# Shaping an antibody against a Streptomyces DUF6233 protein

The target, a DUF6233 domain-containing protein from Streptomyces (possibly just one domain of it): MNDLPADLPRLHVIRTWLDLQLQTVDEAIRAAEQQAEEDAAAPGWWVQWRRRRIGRPRTGVLHRTGCWLPGTPDLTATELVAALAEHGDRIETCPVCQPDRPEA

The starting antibody Fv: VH: QVQLVESGGGVVQPGRSLRLSCAASGFTYDNYTDHWVRQAPGKGLEWVALINQGGDVKYYADSVKGRFTISRDNSKNTVYLQVNTLRAEDTALYYCARLVRYGSSDEDVLTAYWGQGTLVTVSS VL: QSVLTQPPSVSAAPGQMVTISCSGSSSDIDFLFLSWYQHLPGTAPKLLIYDADDRSSGIPDRFSGSKSGTSVTLGITGLQTGDEADYYCGTVDSKNKHMVFGGGTKLTVL

In silico complex, binder last:
Amino acid sequence: MNDLPADLPRLHVIRTWLDLQLQTVDEAIRAAEQQAEEDAAAPGWWVQWRRRRIGRPRTGVLHRTGCWLPGTPDLTATELVAALAEHGDRIETCPVCQPDRPEA
Amino acid sequence: QVQLVESGGGVVQPGRSLRLSCAASGFTYDNYTDHWVRQAPGKGLEWVALINQGGDVKYYADSVKGRFTISRDNSKNTVYLQVNTLRAEDTALYYCARLVRYGSSDEDVLTAYWGQGTLVTVSS
Amino acid sequence: QSVLTQPPSVSAAPGQMVTISCSGSSSDIDFLFLSWYQHLPGTAPKLLIYDADDRSSGIPDRFSGSKSGTSVTLGITGLQTGDEADYYCGTVDSKNKHMVFGGGTKLTVL
């Protein structure tokens, strides 16, 4: 912007170009926000619940999409946060897929 | 009713290749992984490779990395093991196995199905 | 050499009990997913126990698994001559991304 022309026609051309660039950035921001929303809604985790034992609290193993042990992801990030809040330290991390926990 | 049948074994010279096949039939569940496990004469079981159901996750034992390739063709319900640059120590009975996890979120059961094995003999 | 150590053989009379141990030589071995397999002569291996102490489908309750510290044990009670087989423990080596088996234990029923 340091070298702006003084004449009106060239100033209008620059303004139009800047408006087009801004529109492109706004579209990229909206696309990124939509992708983040879709990622947060997609199932990406599953808990392998251990066989219940009488008189003991429920325990399980947390897995991620792409784990080589058999299982189908059925928890979204939001659902996983809720499950971790309810079951807390009773859910271990799978050493094979080493899932990261989503932020609350 | 479920069955795994291996084929493609034989007697081959060192440095040659074979393609082993594992044909699956009668399975109705979608939650499994497939494995190759071998047993050399007078030895124990040795895990060789695995492939997930989709075919995009593959792992190999160090003893076979770079020489063996696992693949699958889901239209034929068949898992393959391409065994290249064969050595005497690769002589073994090769099993395929399918690990299946059944059940709901309240109850998981793991079951393993094995084929009969196909013999690979590497001899000069 | 196997990273999972099993005794090479065990024996007992029909009707008695036997235990087979499986222990890891490395902290990279995960006993969370440890399984036990029976390999009868002339047949394919058979999964008995998974996740250290859960019986697979159709396995009688005289087969049991237990975990203590860095060791896992297969217990077989009421021994029958048909139990004469090789027994393997197997689990994941999460660091190296391998599955591993123990060296196997030959059970003889006298």

The site combines strand residues such as Gln48, Trp49 and Val61 with several loops. These carry a positive patch (Arg50, Arg51, Arg53, Arg58), a hydrophobic stretch (Trp68, Leu69, Pro70) and a run from Cys94 to Gln98.

Structures and outcomes alike come from computer prediction, with nothing measured in a lab. Numbering is sequential along each chain. Each trial modifies the reference, meaning the best design so far.

## Trial 1

Heavy-chain asparagine 31 to arginine, heavy-chain serine 105 to tyrosine and light-chain phenylalanine 33 to tyrosine are predicted to be tolerated. Arg31 still rests on target Gly71. Tyr105 adds contact with target Trp49, while Tyr33 lets go of target His63. With no net gain, the starting design remains the reference.

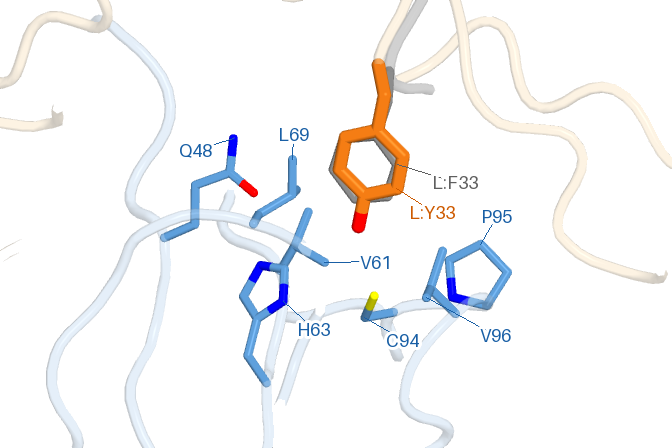
Light-chain phenylalanine 33 (gray) to tyrosine (orange), with target residues in blue, including His63, Leu69 and Pro95. Only one of the repeated predictions is pictured each time, with dashes for its possible hydrogen bonds; a bond that most other predictions lack is treated as absent in the text.

## Trial 2

Heavy-chain leucine 50 to valine and arginine 101 to serine are expected to enhance affinity. Val50, in CDR-H2, still meets target Trp68. Ser101, in CDR-H3, keeps target Pro70 but gives up Gln48. Heavy-chain Thr33 and His35 now pack against the target's Trp68, and Thr33 hydrogen-bonds to its backbone. The smaller side chains may let this loop settle closer. Both swaps enter the reference.

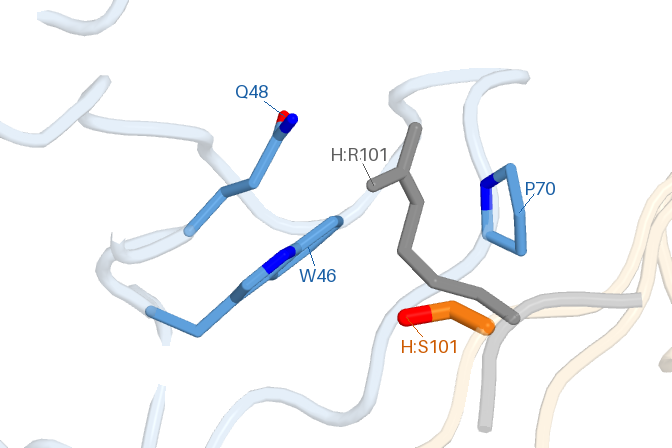
Heavy-chain arginine 101 to serine, beside target Gln48 and Pro70.

## Trial 3

Heavy-chain threonine 33 to aspartate, with light-chain leucine 32 to phenylalanine and aspartate 51 to glycine, is predicted to be severely damaging. The model cannot place the antibody reliably, so the new contacts are unknown. Previously, Thr33 held target Trp68 and Pro70, Leu32 held Arg50 and Val61, and Asp51 hydrogen-bonded to Gln48. Disturbing these together may be too much.

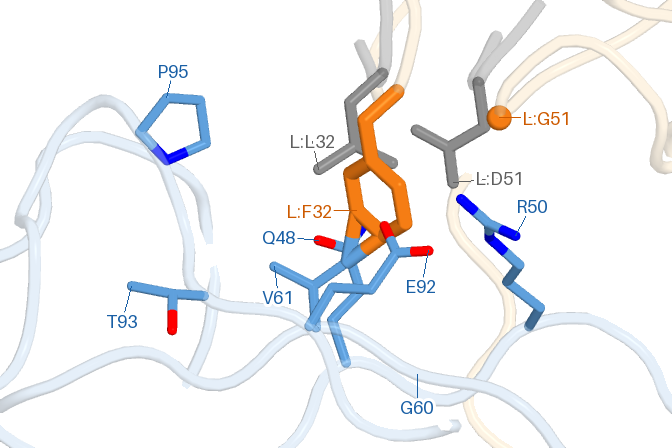
Light-chain leucine 32 to phenylalanine and aspartate 51 to glycine, near target Gln48, Arg50 and Val61.

## Trial 4

Affinity is expected to fall with heavy-chain valine 57 to tyrosine, heavy-chain valine 100 to tyrosine and light-chain aspartate 54 to glutamine. The tyrosines add bulk but find no new partners. Gln54 bonds to the backbone of target Arg51, and salt bridges form elsewhere. However, light-chain hydrogen bonds to target Gln48, Arg50 and Trp68 disappear, which may outweigh the gains.

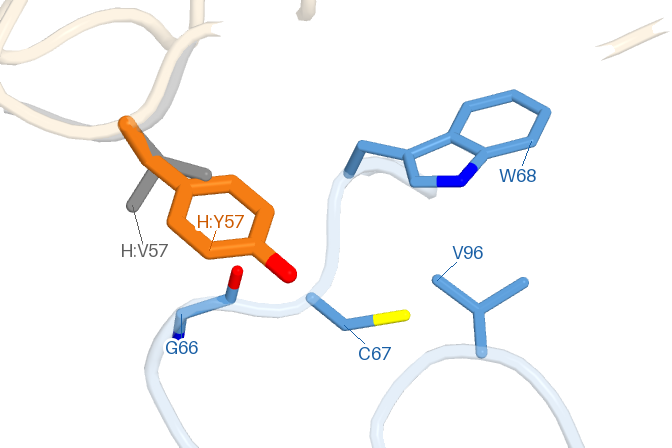
Heavy-chain valine 57 to tyrosine, near target Gly66 and Trp68.

## Trial 5

Heavy-chain leucine 99 to methionine, valine 100 to phenylalanine and serine 101 to isoleucine are predicted to be damaging. These CDR-H3 positions touch target Pro70 much as before. Meanwhile heavy-chain Asp108 comes away from target Gln48, and light-chain Leu32 loses its hydrogen bond to target Arg50. Extra bulk here may displace neighbors.

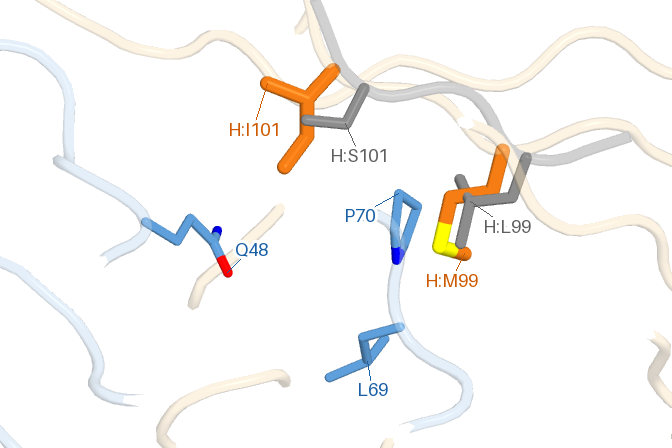
Heavy-chain leucine 99 to methionine and serine 101 to isoleucine, around target Pro70.

## Trial 6

Heavy-chain glutamate 107 to lysine, heavy-chain leucine 110 to valine and light-chain phenylalanine 33 to tyrosine are expected to reduce affinity. Lys107 puts a positive charge beside target Arg51, a likely source of repulsion. The shorter Val110 no longer grazes target Pro70. Tyr33 gains a hydrogen bond to target His63, but bonds to Arg50, Arg58 and Trp68 are lost elsewhere.

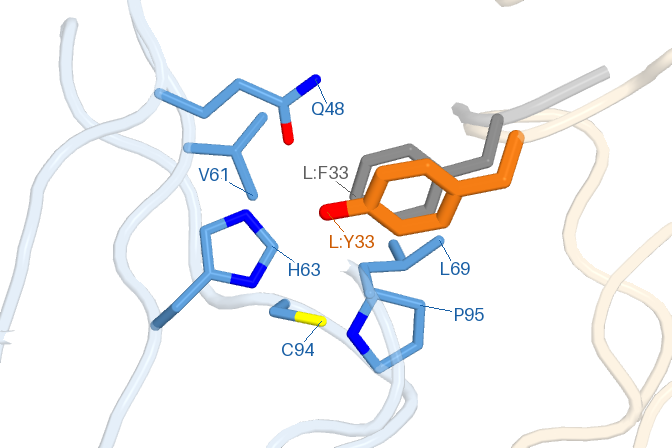
Light-chain phenylalanine 33 to tyrosine, among target Val61, His63 and Leu69.

## Trial 7

Heavy-chain threonine 33 to isoleucine, glutamate 107 to asparagine and aspartate 108 to lysine are predicted to be damaging. Ile33 lacks the hydroxyl that bonded to the backbone of target Trp68. Asn107 loses target Arg51. Lys108 drops everything the aspartate did, both packing against target Gln48 and bonding to the Trp49 backbone. CDR-H3 appears to lose its hold on the strand.

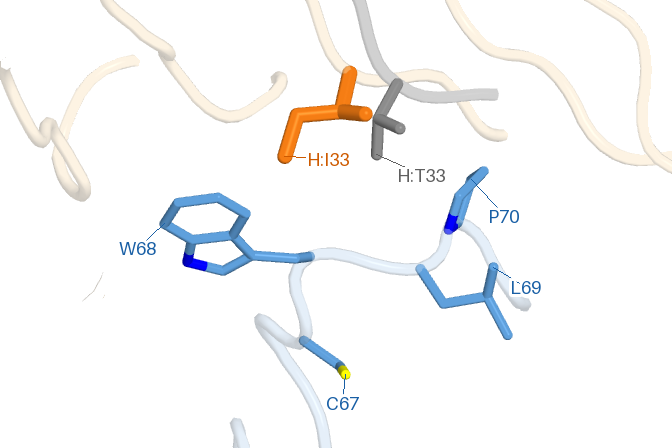
Heavy-chain threonine 33 to isoleucine, next to target Trp68 and Pro70.

## Trial 8

Lower affinity is expected from heavy-chain aspartate 108 to glutamate plus light-chain leucine 32 to phenylalanine and aspartate 51 to serine. Glu108 keeps the charge yet loses the hydrogen bonds to target Trp49, suggesting that length matters here. Phe32 still lies against target Arg50 and Val61 but loses the backbone bond to Arg50. Ser51 only brushes target Gln48.

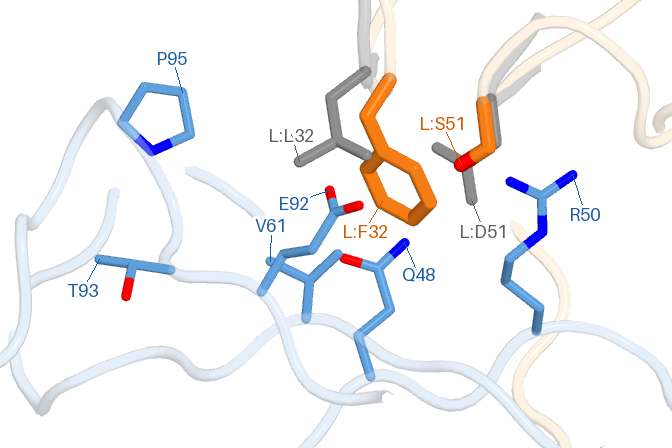
Light-chain leucine 32 to phenylalanine and aspartate 51 to serine, facing target Gln48, Arg50 and Val61.

## Trial 9

Heavy-chain glutamate 107 to tyrosine, leucine 110 to phenylalanine and threonine 111 to aspartate are predicted to be advantageous. Where the glutamate met only target Arg51, Tyr107 spreads across Trp49, Arg50 and Arg51. Aromatic rings suit both tryptophan and the flat, charged tip of arginine. Phe110 turns a glancing touch on target Gln48 and Pro70 into packing, and heavy-chain Ser101 gains a bond to the Pro70 backbone. Asp111 makes no lasting contact. All three swaps are carried forward.

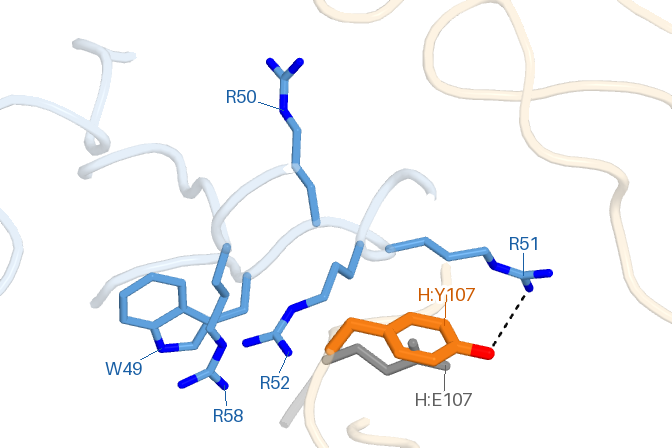
Heavy-chain glutamate 107 to tyrosine, alongside target Trp49, Arg50 and Arg51.

## Trial 10

Heavy-chain tyrosine 107 to aspartate, with light-chain aspartate 53 to threonine and serine 94 to valine, is expected to reduce affinity sharply. Asp107 retains only target Arg51, so a favorable charge seems a poor substitute for the ring. Thr53 forfeits the salt bridge to target Arg53. Val94 stays on target Pro95 but loses a backbone hydrogen bond to Gln98.

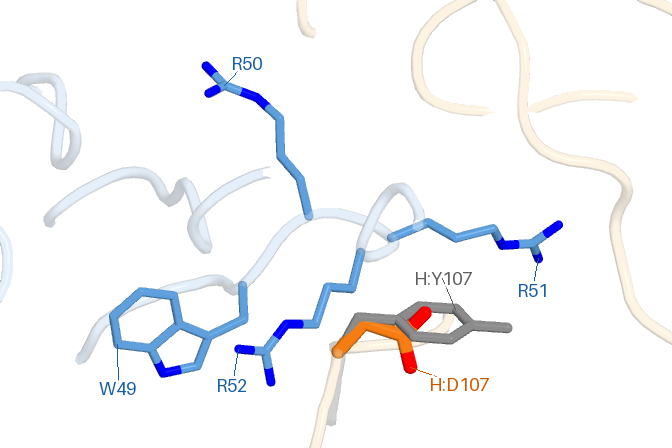
Heavy-chain tyrosine 107 to aspartate, by target Trp49, Arg50 and Arg51.

## Trial 11

Heavy-chain threonine 33 to asparagine, heavy-chain leucine 99 to proline and light-chain aspartate 51 to glutamate are predicted to be highly damaging. No dependable binding arrangement emerges, so explanations are tentative. Thr33 and Leu99 both lay against target Pro70, and proline could distort the base of CDR-H3. Asp51 was only skimming target Gln48.

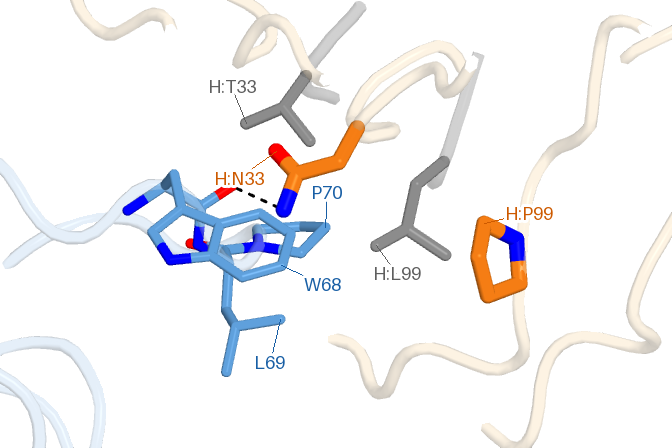
Heavy-chain threonine 33 to asparagine and leucine 99 to proline, with target Trp68, Leu69 and Pro70.

## Trial 12

Heavy-chain valine 50 to threonine, with light-chain aspartate 53 to glutamine and serine 94 to isoleucine, is expected to reduce affinity. Thr50 still meets target Trp68, though with a more polar surface. Neutral Gln53 cannot keep the salt bridge to target Arg53, and Ile94 loses the bond to target Gln98. As in trial 10, light-chain Lys97 also loses its backbone bond to target Trp68.

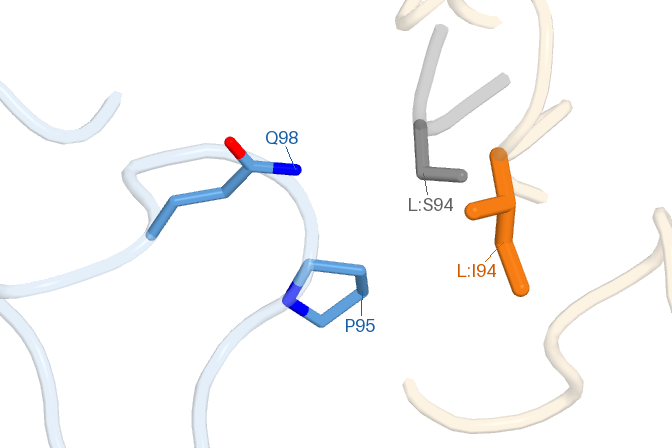
Light-chain serine 94 to isoleucine, near target Pro95 and Gln98.

## Trial 13

Heavy-chain tyrosine 59 to leucine, glycine 103 to threonine and aspartate 108 to threonine are predicted to be advantageous. Thr108 preserves the aspartate's contacts with target Gln48 and Trp49, so a short polar residue seems sufficient. Leu59 touches target Trp68 less than the tyrosine did, and position 103 still has no stable partner. The contacts do not explain the gain, though threonines might steady the CDR-H3 loop. This becomes the reference.

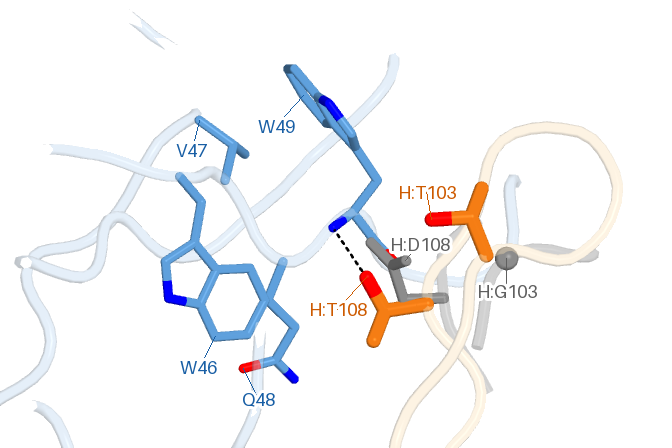
Heavy-chain aspartate 108 to threonine and glycine 103 to threonine, with target Val47, Gln48 and Trp49.

## Trial 14

Light-chain phenylalanine 31 to proline and lysine 95 to serine are predicted to be tolerated. Neither position engages the target steadily before or after, and neighboring contacts merely shuffle around target Cys94 and Pro95. The reference stands.

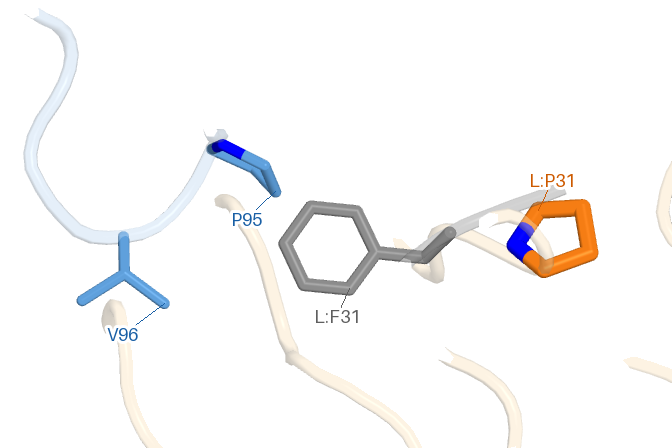
Light-chain phenylalanine 31 to proline, with target Pro95 and Val96.

## Trial 15

A large drop in affinity is expected from heavy-chain valine 50 to leucine, threonine 108 to aspartate and phenylalanine 110 to leucine. All three restore starting residues. Asp108 matches the threonine's contacts, but Leu110 loses target Gln48. Leu50 still touches target Trp68, while heavy-chain Thr33 and His35 stop packing against it. This mirrors trial 2 and hints that leucine crowds the spot.

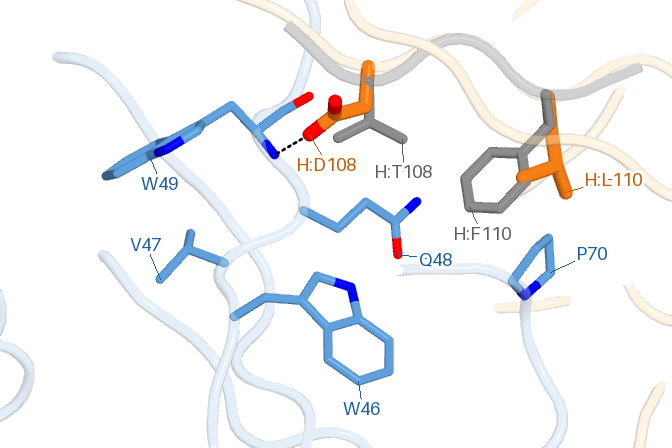
Heavy-chain threonine 108 to aspartate and phenylalanine 110 to leucine, near target Gln48, Trp49 and Pro70.

## Trial 16

Heavy-chain asparagine 31 to leucine, heavy-chain aspartate 106 to isoleucine and light-chain serine 94 to tryptophan are predicted to be very damaging. Leu31 loses target Pro70 and the hydrogen bond to Thr72. Ile106 keeps a backbone bond to target Arg58 but removes a complementary charge. Trp94 remains on target Pro95, and its bulk may be why light-chain Lys97 slips off target Trp68 and Val96.

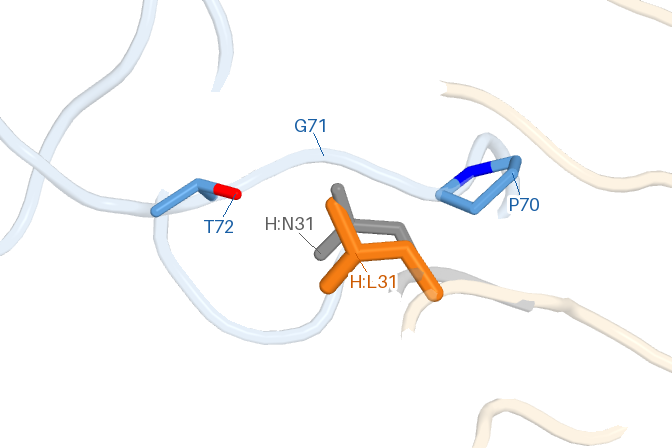
Heavy-chain asparagine 31 to leucine, beside target Pro70, Gly71 and Thr72.

## Trial 17

Light-chain aspartate 54 to glutamate and serine 56 to alanine are expected to leave affinity about unchanged. The longer Glu54 forms salt bridges with target Arg51 and Arg53, where aspartate reached only Arg51. Position 56 makes no steady contact either way. Light-chain Asp51 trades its bond to target Gln48 for a salt bridge to Arg50. Neither swap is kept.

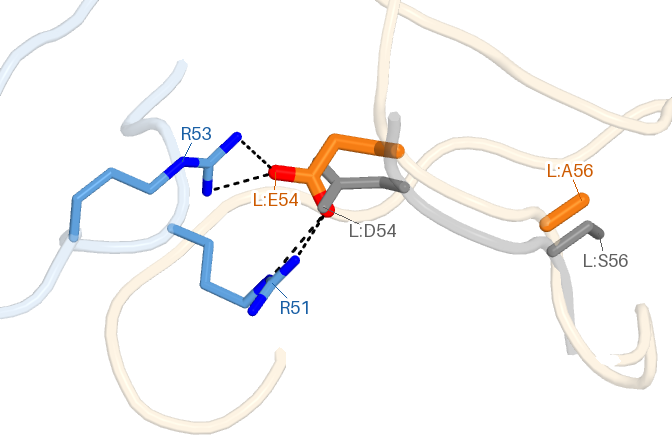
Light-chain aspartate 54 to glutamate and serine 56 to alanine, with target Arg51 and Arg53.

## Trial 18

Together, light-chain phenylalanine 31 to proline and aspartate 54 to glutamate are predicted to be tolerated. Pro31 again has no steady partner, and Glu54 this time bridges only to target Arg51. Either acid appears to serve, and the reference is unchanged.

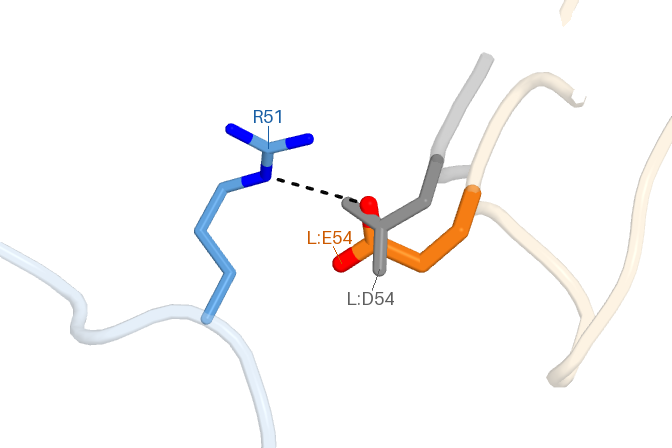
Light-chain aspartate 54 to glutamate, opposite target Arg51.

## The final design

The best design is that of trial 13, which also carries the swaps from trials 2 and 9, all in the heavy chain. It is predicted to bind far better than the start, with moderate confidence in the modelled interface.

Its sequence: VH: QVQLVESGGGVVQPGRSLRLSCAASGFTYDNYTDHWVRQAPGKGLEWVAVINQGGDVKLYADSVKGRFTISRDNSKNTVYLQVNTLRAEDTALYYCARLVSYTSSDYTVFDAYWGQGTLVTVSS VL: QSVLTQPPSVSAAPGQMVTISCSGSSSDIDFLFLSWYQHLPGTAPKLLIYDADDRSSGIPDRFSGSKSGTSVTLGITGLQTGDEADYYCGTVDSKNKHMVFGGGTKLTVL

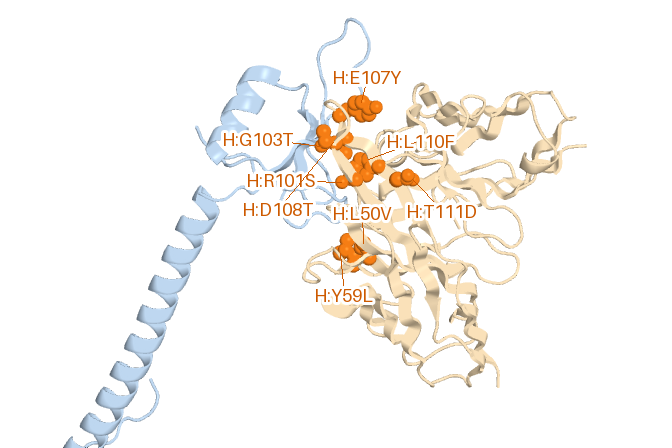
The final complex, with the target in pale blue, the antibody in pale orange and changed side chains as orange spheres.

## What this target wants

Swaps were always made in groups, so preferences at single positions are inferences.

Around target Trp68 and Pro70, the predictions favor compact heavy-chain residues: Val50, Ser101 and the hydrogen-bonding Thr33, with His35 and Leu99 packing alongside. Asn31 adds a polar link to target Thr72.

Along target Gln48 to Arg51, they favor aromatic rings at heavy-chain 107 and 110, with a short polar residue at 108 bonding to the Trp49 backbone.

On the light chain, they favor acids at 53 and 54 facing the target's arginines, Asp51 near target Gln48, Leu32 against target Val61, and a small Ser94 beside target Pro95, with Lys97 keeping its backbone bond to target Trp68.

They disfavor positive charge at heavy-chain 107, long side chains at 108, added bulk across 99 to 101, replacing Thr33, and hydrophobic residues at light-chain 94.